Researcher: The target is the DCDC2 protein from Branchiostoma, with this sequence: MSSLQAAQAVRTVHIHKNGDKFQDPKKFVVNQRQCPDMDTFLDEVTKKMGPTSRGPLRRIHTPNTGHQVPHLQDLQPGQHYVAAGNERFEKMK

The starting nanobody, numbered sequentially along its chain, is: QVQLVESGGGLVQAGGSLRLSCAASGFTFNILGMYWYRQAPGKEREWVAAIMMKSGTLRYADSVKGRFTISRDNAKNTVYLQMNSLKPEDTAVYYCNVDERLPSGDVEDYWGQGTQVTVSA

Predicted starting complex, target first:
Amino acid sequence: MSSLQAAQAVRTVHIHKNGDKFQDPKKFVVNQRQCPDMDTFLDEVTKKMGPTSRGPLRRIHTPNTGHQVPHLQDLQPGQHYVAAGNERFEKMK
Amino acid sequence: QVQLVESGGGLVQAGGSLRLSCAASGFTFNILGMYWYRQAPGKEREWVAAIMMKSGTLRYADSVKGRFTISRDNAKNTVYLQMNSLKPEDTAVYYCNVDERLPSGDVEDYWGQGTQVTVSA
């Protein structure tokens, strides 16, 4: 992903709630001109998907390896991610 | 060094009230959120309430909505949990939790030692 696309793109990502096999992933539109950082984005995700039993969603993980994604600009268009509260990442099946 | 010290726990009769405090020190105000958790004997630790520092958004677990209020003192690094209409089911050790964003962009969190709340019938 080029840095220009990350800086200007309105992009769509798919968010899974950690540990929730029954809730389908939801699509979110990421527009960095209107949503400046990861923490603001995660507040919106928590509103739409609800908290886990461990609270508001505060971390985004890669779906296969569970690595934390630290910055909003690191989210790639069309990709799937896992949002977690204050709990351990659970690998998707 | 980040330190969180909870206080205000105790024994109270059902229907009563308590106010918990969490005094926070040792960080540079990159705090993202402050949270209350609780753990009853034989149960997993559960989230109770949150205040998001940047937006001021307040969030509550369904089991405490309308009875508990989280707040903070902006002049102090202190967060409060006002607990009203207490029930025996609220008996637990209550923990303060704080997260911050590191220069790397990663999020780390810290826990207090906990304060006991006991609600008698």

Modeller: All structures and binding outcomes here come from computed models of the complex, not from measurements.

Researcher: What happens to affinity when the binder's Gly105, in CDR3, is changed to Leu?

Modeller: Predicted affinity falls sharply. Gly105 only grazes the target's Pro70 and His71, and with Leu no reliable binding arrangement emerges. The loop may need glycine's small size or backbone freedom. The starting design remains the parent, the best so far, on which the next change is made.

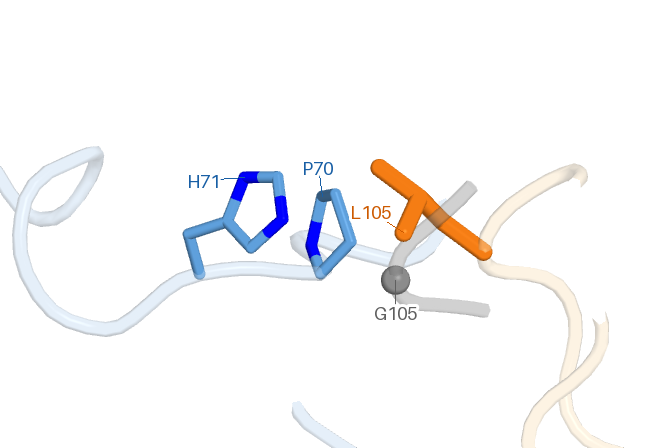
Gly105 to Leu, with the old residue in gray, the new one in orange and the target's Pro70 and His71 in blue. Throughout, dashed lines are the polar contacts of just the one model drawn; the text goes by what most predictions agree on, which may be fewer bonds.

Researcher: True or false: Ser104 to Tyr, next door, would boost the binder's affinity.

Modeller: False; predicted affinity goes down. Like Ser, the larger Tyr only brushes the target's Pro70 and His71. Elsewhere, binder Ser55 gains a hydrogen bond to target Asp43, while binder Trp47 loses its backbone bond to target Ser53. That trade doesn't clearly explain the drop.

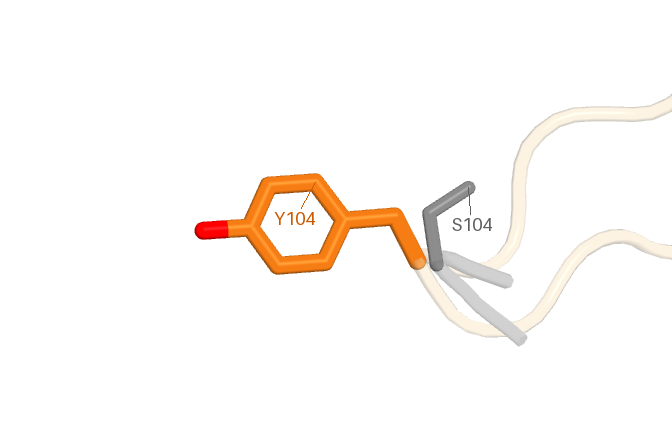
Ser104 to Tyr, with no target residue near enough to be drawn.

Researcher: Is Lys54 to Arg, in CDR2, an upgrade over the parent?

Modeller: No, it's predicted to be a sideways move. Both side chains form a salt bridge with the target's Asp37, so either positive group seems to serve. The parent keeps Lys.

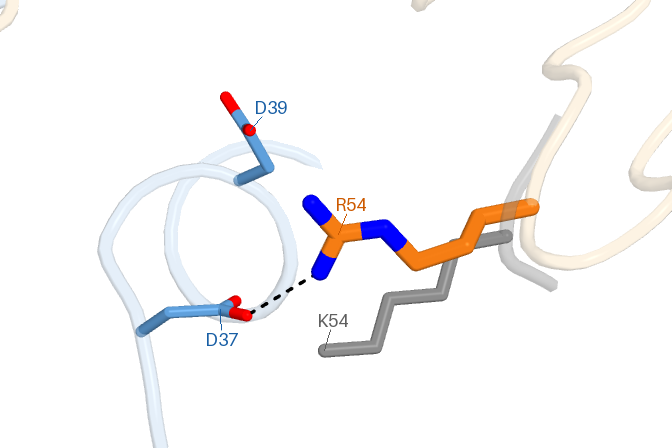
Lys54 to Arg, with the target's Asp37 and Asp39.

Researcher: After Tyr35 to Trp in CDR1 and Asp109 to Leu in CDR3, does the binder attach better?

Modeller: No, it's predicted to attach less well. Trp lies against the target's Pro56 and Arg58 as Tyr does, but Leu gives up Asp109's salt bridge to target Arg59 and hydrogen bond to target Asn86. Those losses may outweigh new contacts from binder Tyr37 and Met52, though neither change is tested alone.

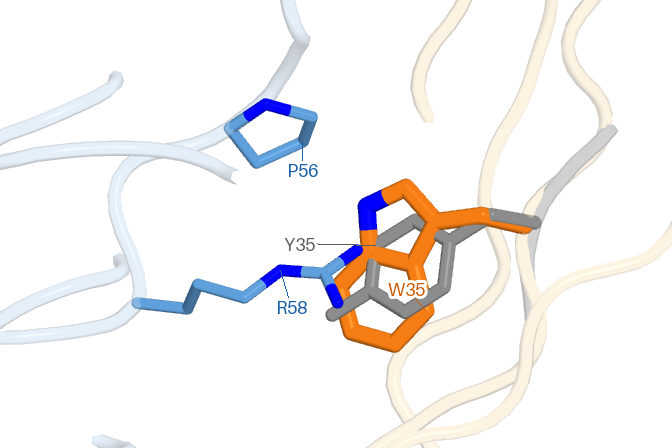
Tyr35 to Trp, with the target's Pro56 and Arg58.

Researcher: What happens to affinity with Asn30 to Ser and Leu32 to Phe, both in CDR1?

Modeller: Predicted affinity rises, and this becomes the parent. Leu32 rests against the target's Asp39, yet neither new residue makes a consistent contact in this model. In CDR2, Met52 gains packing with target Asp43 and Pro56, and Ser55 bonds to Asp43, while binder Arg59 leaves Pro56. The benefit may be indirect and can't be assigned to either change.

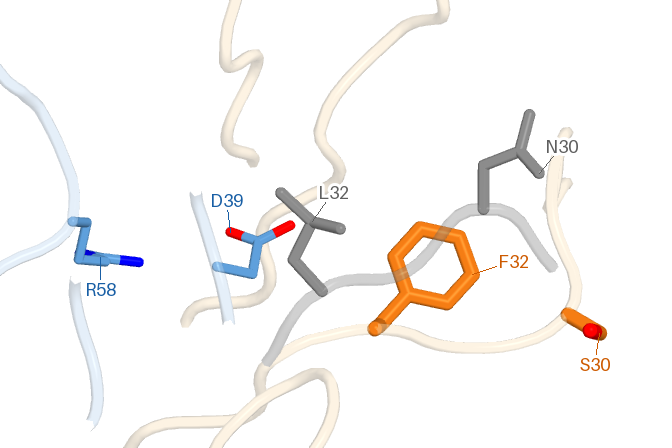
Leu32 to Phe and Asn30 to Ser, with the target's Asp39 and Arg58.

Researcher: True or false: Arg101 to Ile with Asp109 to Phe, both in CDR3, would boost affinity.

Modeller: False; predicted affinity goes far down. In the parent, Arg101 pairs with the target's Asp39, lies against its Met38 and bonds to its Arg58 backbone, while Asp109 bonds to target Asn86. The variant can't be placed with confidence, plausibly because hydrophobic side chains can't replace those polar links.

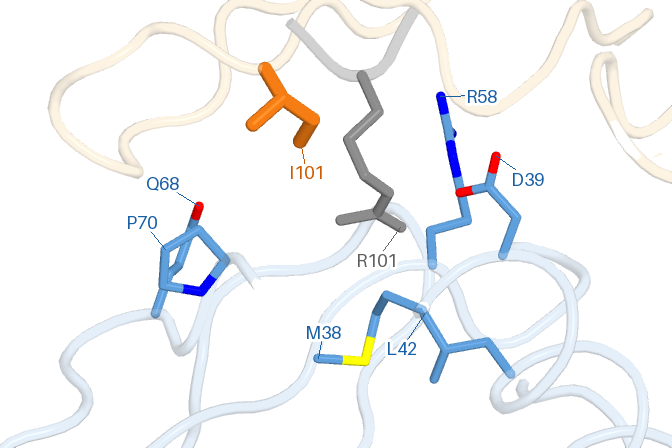
Arg101 to Ile, with target residues including Met38, Asp39 and Arg58.

Researcher: Is Met52 to Thr in CDR2, with Ser104 to Gln in CDR3, an upgrade?

Modeller: No, it's a large predicted downgrade. The parent's Met52 sits against target Asp43 and Pro56, and its Ser104 backbone bonds to target His71. The variant has no dependable pose. Short, branched Thr may lack methionine's reach, but Gln could also be responsible.

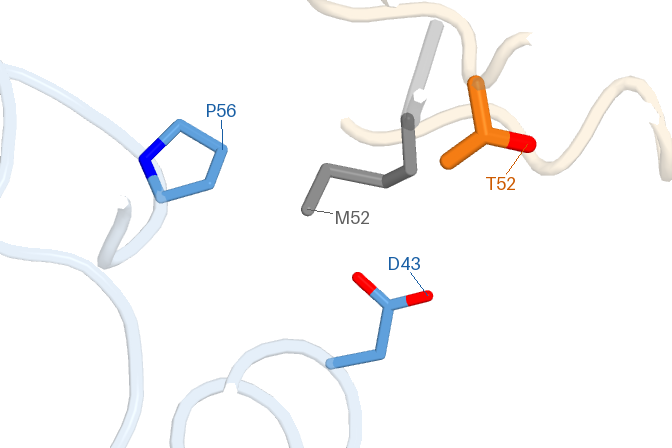
Met52 to Thr, laid onto the parent's pose, with the target's Asp43 and Pro56.

Researcher: Does the binder attach better after Met52 to Trp alone?

Modeller: No, it's predicted to attach far less well. The binder shifts, and Trp meets a different target patch: Thr62, His67, Val69, Pro70 and Asp74. Framework Glu44 loses its salt bridge to target Arg54, and framework Trp47 loses contact with target Ser53 and Arg54. The bulky ring probably can't fit where flexible Met does.

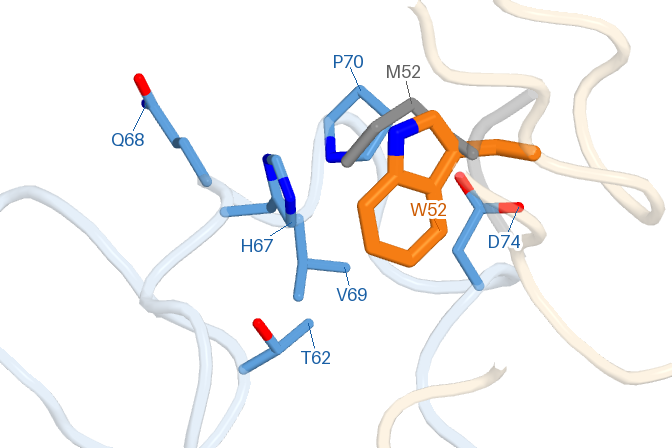
Met52 to Trp, with the old binder laid onto the new pose beside the target's Thr62, His67, Gln68, Val69, Pro70 and Asp74.

Researcher: What happens to affinity when Ser55 to Thr is introduced in CDR2?

Modeller: Predicted affinity rises, and Thr55 is carried forward. It keeps the hydrogen bond to the target's Asp43 and adds packing there, presumably through its extra methyl group. Binder Phe32 now also settles against target Asp39, Leu42 and Arg58. These gains apparently outweigh the loss of hydrogen bonds from binder Trp47 and Arg101, and of Met52's contact with target Asp43.

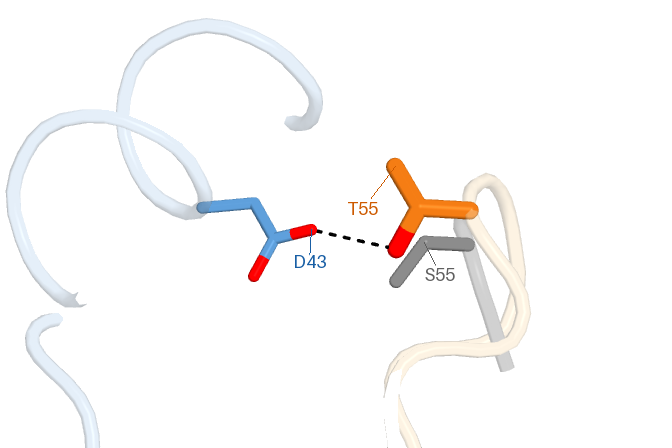
Ser55 to Thr, with the target's Asp43.

Researcher: True or false: the binder's Arg59 to Leu in CDR2, with Gly105 to Ser, would boost affinity.

Modeller: False; modelled affinity goes down. Binder Arg59 holds the target's Asp43 by a salt bridge and a bond to its backbone, and lies along target Thr46 and Pro56. Leu keeps only Pro56. Ser105 gains contact with target Pro70, but binder Arg101 and Val107 each lose a contact. Either change could contribute.

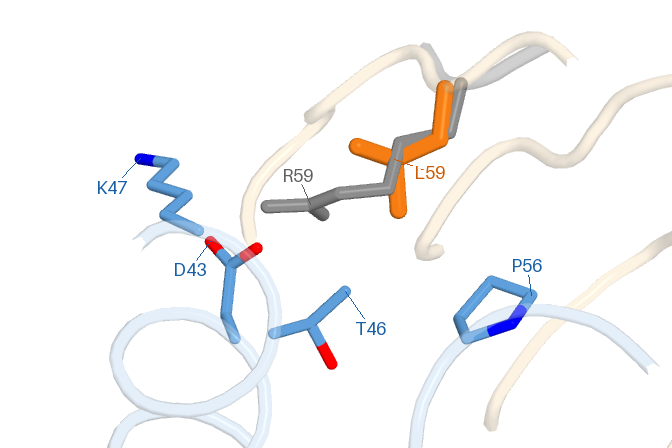
Binder Arg59 to Leu, with the target's Asp43, Thr46, Lys47 and Pro56.

Researcher: Is Asp99 to Trp, in CDR3, an upgrade over the parent?

Modeller: No, it's a predicted downgrade. Asp99 forms a salt bridge with the target's Arg58. Trp touches that arginine and target Pro56 but offers no countercharge, and binder Phe32 and Tyr35 both lose their packing with Arg58. Charge pairing seems more useful here than added surface.

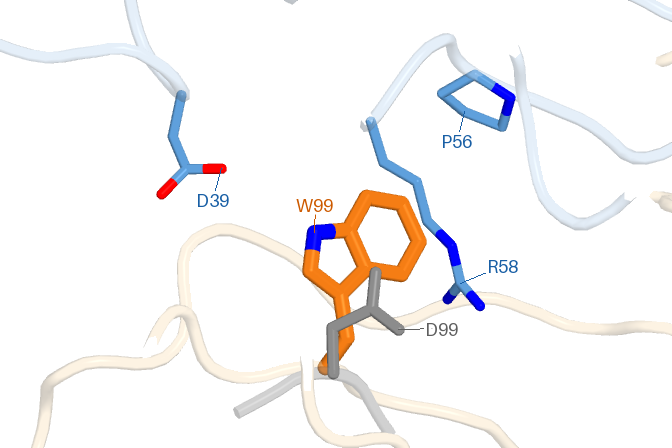
Asp99 to Trp, with the target's Asp39, Pro56 and Arg58.

Researcher: After Arg101 to Asp, does the binder attach better than before?

Modeller: No, it's expected to attach far less well. Arg101 leans on the target's Met38 and pairs with its Asp39, whereas the variant yields no trustworthy pose. The shorter, negative side chain would face another acid, so lost reach and repulsion are likely causes.

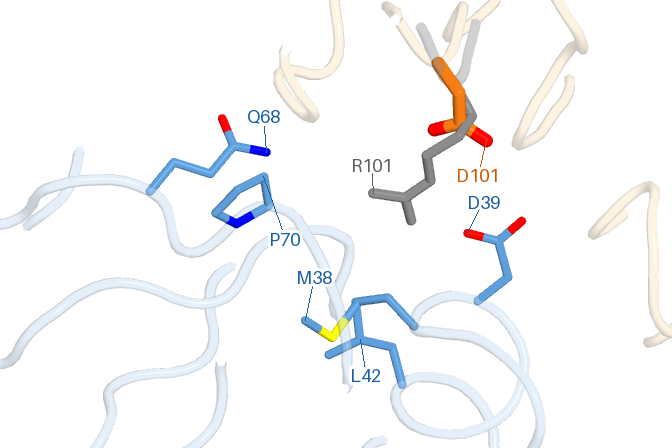
Arg101 to Asp, with the target's Met38, Asp39, Leu42, Gln68 and Pro70.

Researcher: What happens to affinity with Tyr35 to Asp?

Modeller: Predicted affinity falls. Asp trades the ring's packing against target Pro56 and Arg58 for a salt bridge to Arg58. Binder Tyr37 and Asn97 lose their hydrogen bonds to that arginine, although some contacts form elsewhere. A new salt bridge apparently doesn't repay the loss of the ring and the surrounding network.

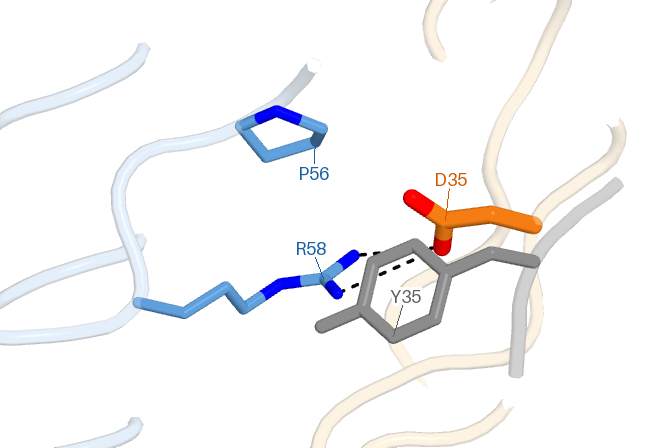
Tyr35 to Asp, with the target's Pro56 and Arg58.

Researcher: True or false: Thr55 to Val with Gly105 to Phe would boost affinity.

Modeller: False; computed affinity drops steeply, and no convincing pose is found. Val lacks the hydroxyl that Thr55 offers target Asp43, while Phe adds bulk where glycine skims target Gln68, Pro70 and His71. Since Leu at 105 is very harmful alone, this step can't show what the hydroxyl is worth.

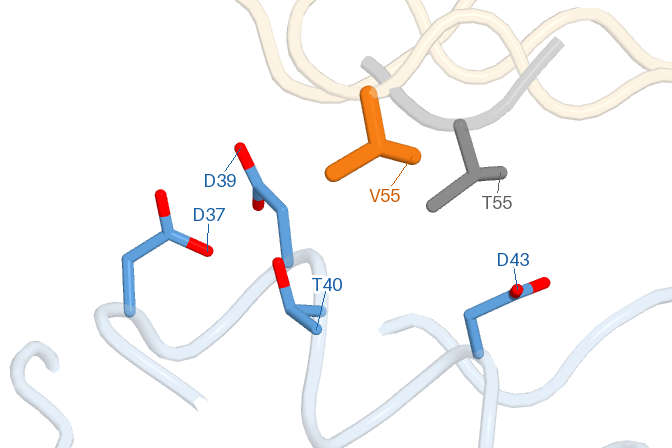
Thr55 to Val, with the target's Asp37, Asp39, Thr40 and Asp43.

Researcher: Is the binder's Arg59 to Glu, with Val107 to Asp in CDR3, an upgrade?

Modeller: No, it's a large downgrade in the prediction. Glu still lies along target Thr46 and Pro56, but loses both links to target Asp43 and may repel it. Asp107 replaces a backbone bond to the target's own Arg59 with a salt bridge, while binder Tyr37 and Ser104 each lose a hydrogen bond. The two changes' effects can't be separated.

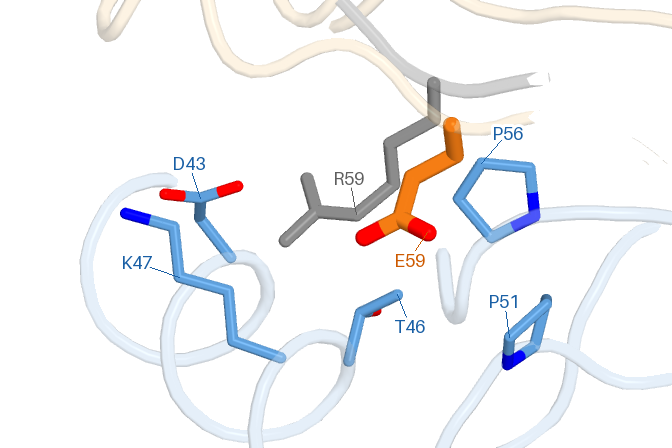
Binder Arg59 to Glu, with the target's Asp43, Thr46, Lys47, Pro51 and Pro56.

Researcher: Does the binder attach better after its Arg59 is changed to Lys?

Modeller: No, it's predicted to attach less well. Lys keeps the packing and the salt bridge with target Asp43, but not the bond to that residue's backbone. Binder Val107 also loses its bond to target Arg59. Charge alone seems insufficient, perhaps because arginine's broad tip can donate hydrogen bonds in more directions.

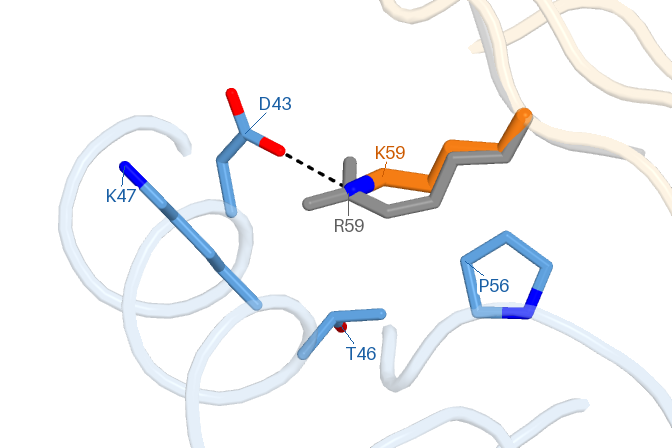
Binder Arg59 to Lys, with the target's Asp43, Thr46, Lys47 and Pro56.

Researcher: What happens to affinity when Tyr35 to Glu is combined with Asn97 to Trp in CDR3?

Modeller: Predicted affinity falls a long way. Glu pairs with target Arg58 but gives up the ring's packing there and on target Pro56. Trp97 presses against target Arg58 and Asn86, replacing Asn's hydrogen bond to Arg58, and binder Tyr37 switches its bond from Arg58 to Asn86. Together they seem to disturb the same network as Asp at 35.

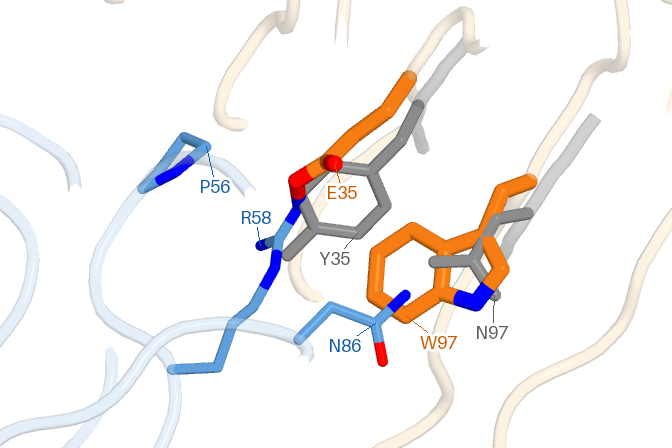
Tyr35 to Glu and Asn97 to Trp, with the target's Pro56, Arg58 and Asn86.

Researcher: True or false: Asp106 to Tyr, in CDR3, would boost affinity.

Modeller: True, predicted affinity goes up, and this becomes the parent. Asp hardly reaches the target's Gln68 and Pro70, whereas Tyr rests against both. A flat aromatic ring suits proline and amide surfaces, which probably outweighs binder Val107's lost backbone bond to target Arg59.

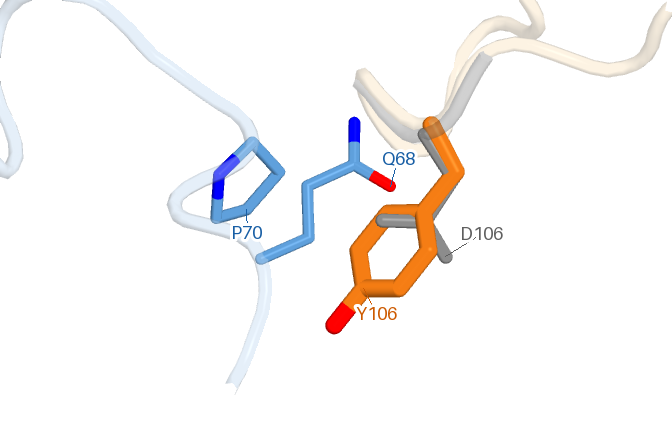
Asp106 to Tyr, with the target's Gln68 and Pro70.

Researcher: Is Gly105 to Trp an upgrade over that parent?

Modeller: No, it's a large predicted downgrade. Trp makes fuller contact with target Pro70 than glycine does, but binder Arg101, Ser104 and Tyr106 lose contacts with target Met38, His71 and Gln68, respectively. Bulk here probably distorts the loop, which would also fit the result with Leu.

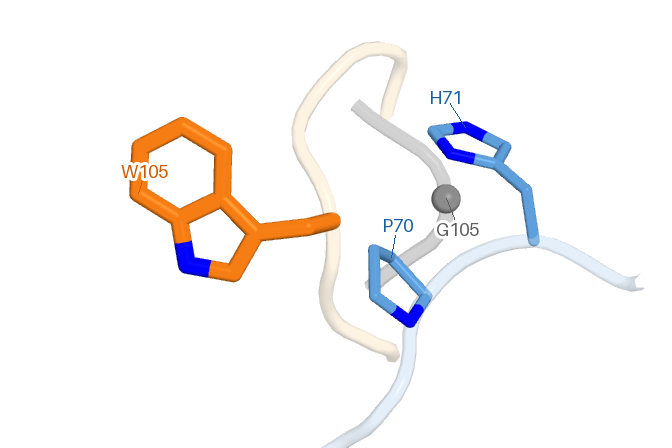
Gly105 to Trp, with the target's Pro70 and His71.

Researcher: Which design is best overall?

Modeller: The one carrying Asn30 to Ser, Leu32 to Phe, Ser55 to Thr and Asp106 to Tyr. It is predicted to bind far better than the start, with a confidently modelled interface. Its sequence is: QVQLVESGGGLVQAGGSLRLSCAASGFTFSIFGMYWYRQAPGKEREWVAAIMMKTGTLRYADSVKGRFTISRDNAKNTVYLQMNSLKPEDTAVYYCNVDERLPSGYVEDYWGQGTQVTVSA

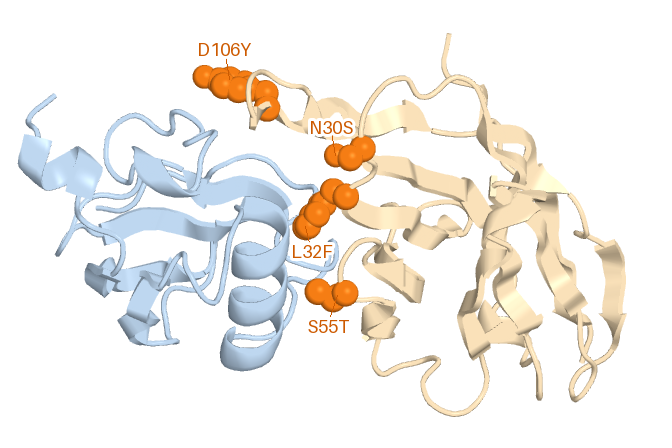
The whole final complex, with the target in pale blue, the binder in pale orange and side chains that differ from the start as orange spheres.

Researcher: What does this target want from a binder?

Modeller: The predictions favor positive side chains facing the target's acidic patch: Lys or Arg at binder position 54 for Asp37, Arg at 101 for Asp39, and Arg rather than Lys at 59 for Asp43. Thr at 55 gives that last aspartate both a hydrogen bond and packing.

Around the target's Pro56 and Arg58, they favor the binder's aromatic Phe32 and Tyr35, flexible Met52, negative Asp99, and hydrogen bonds from Tyr37 and Asn97. Framework Glu44 and Trp47 hold the target's Arg54 loop, though neither is varied. By the target's Gln68 and Pro70, the preferred arrangement is Tyr at binder position 106, with small Ser104 and Gly105 before it.

They argue against bulk at 105, large rings at 52, 99 or 104, acids at 35 or 101, and trading established polar links for hydrophobic surface.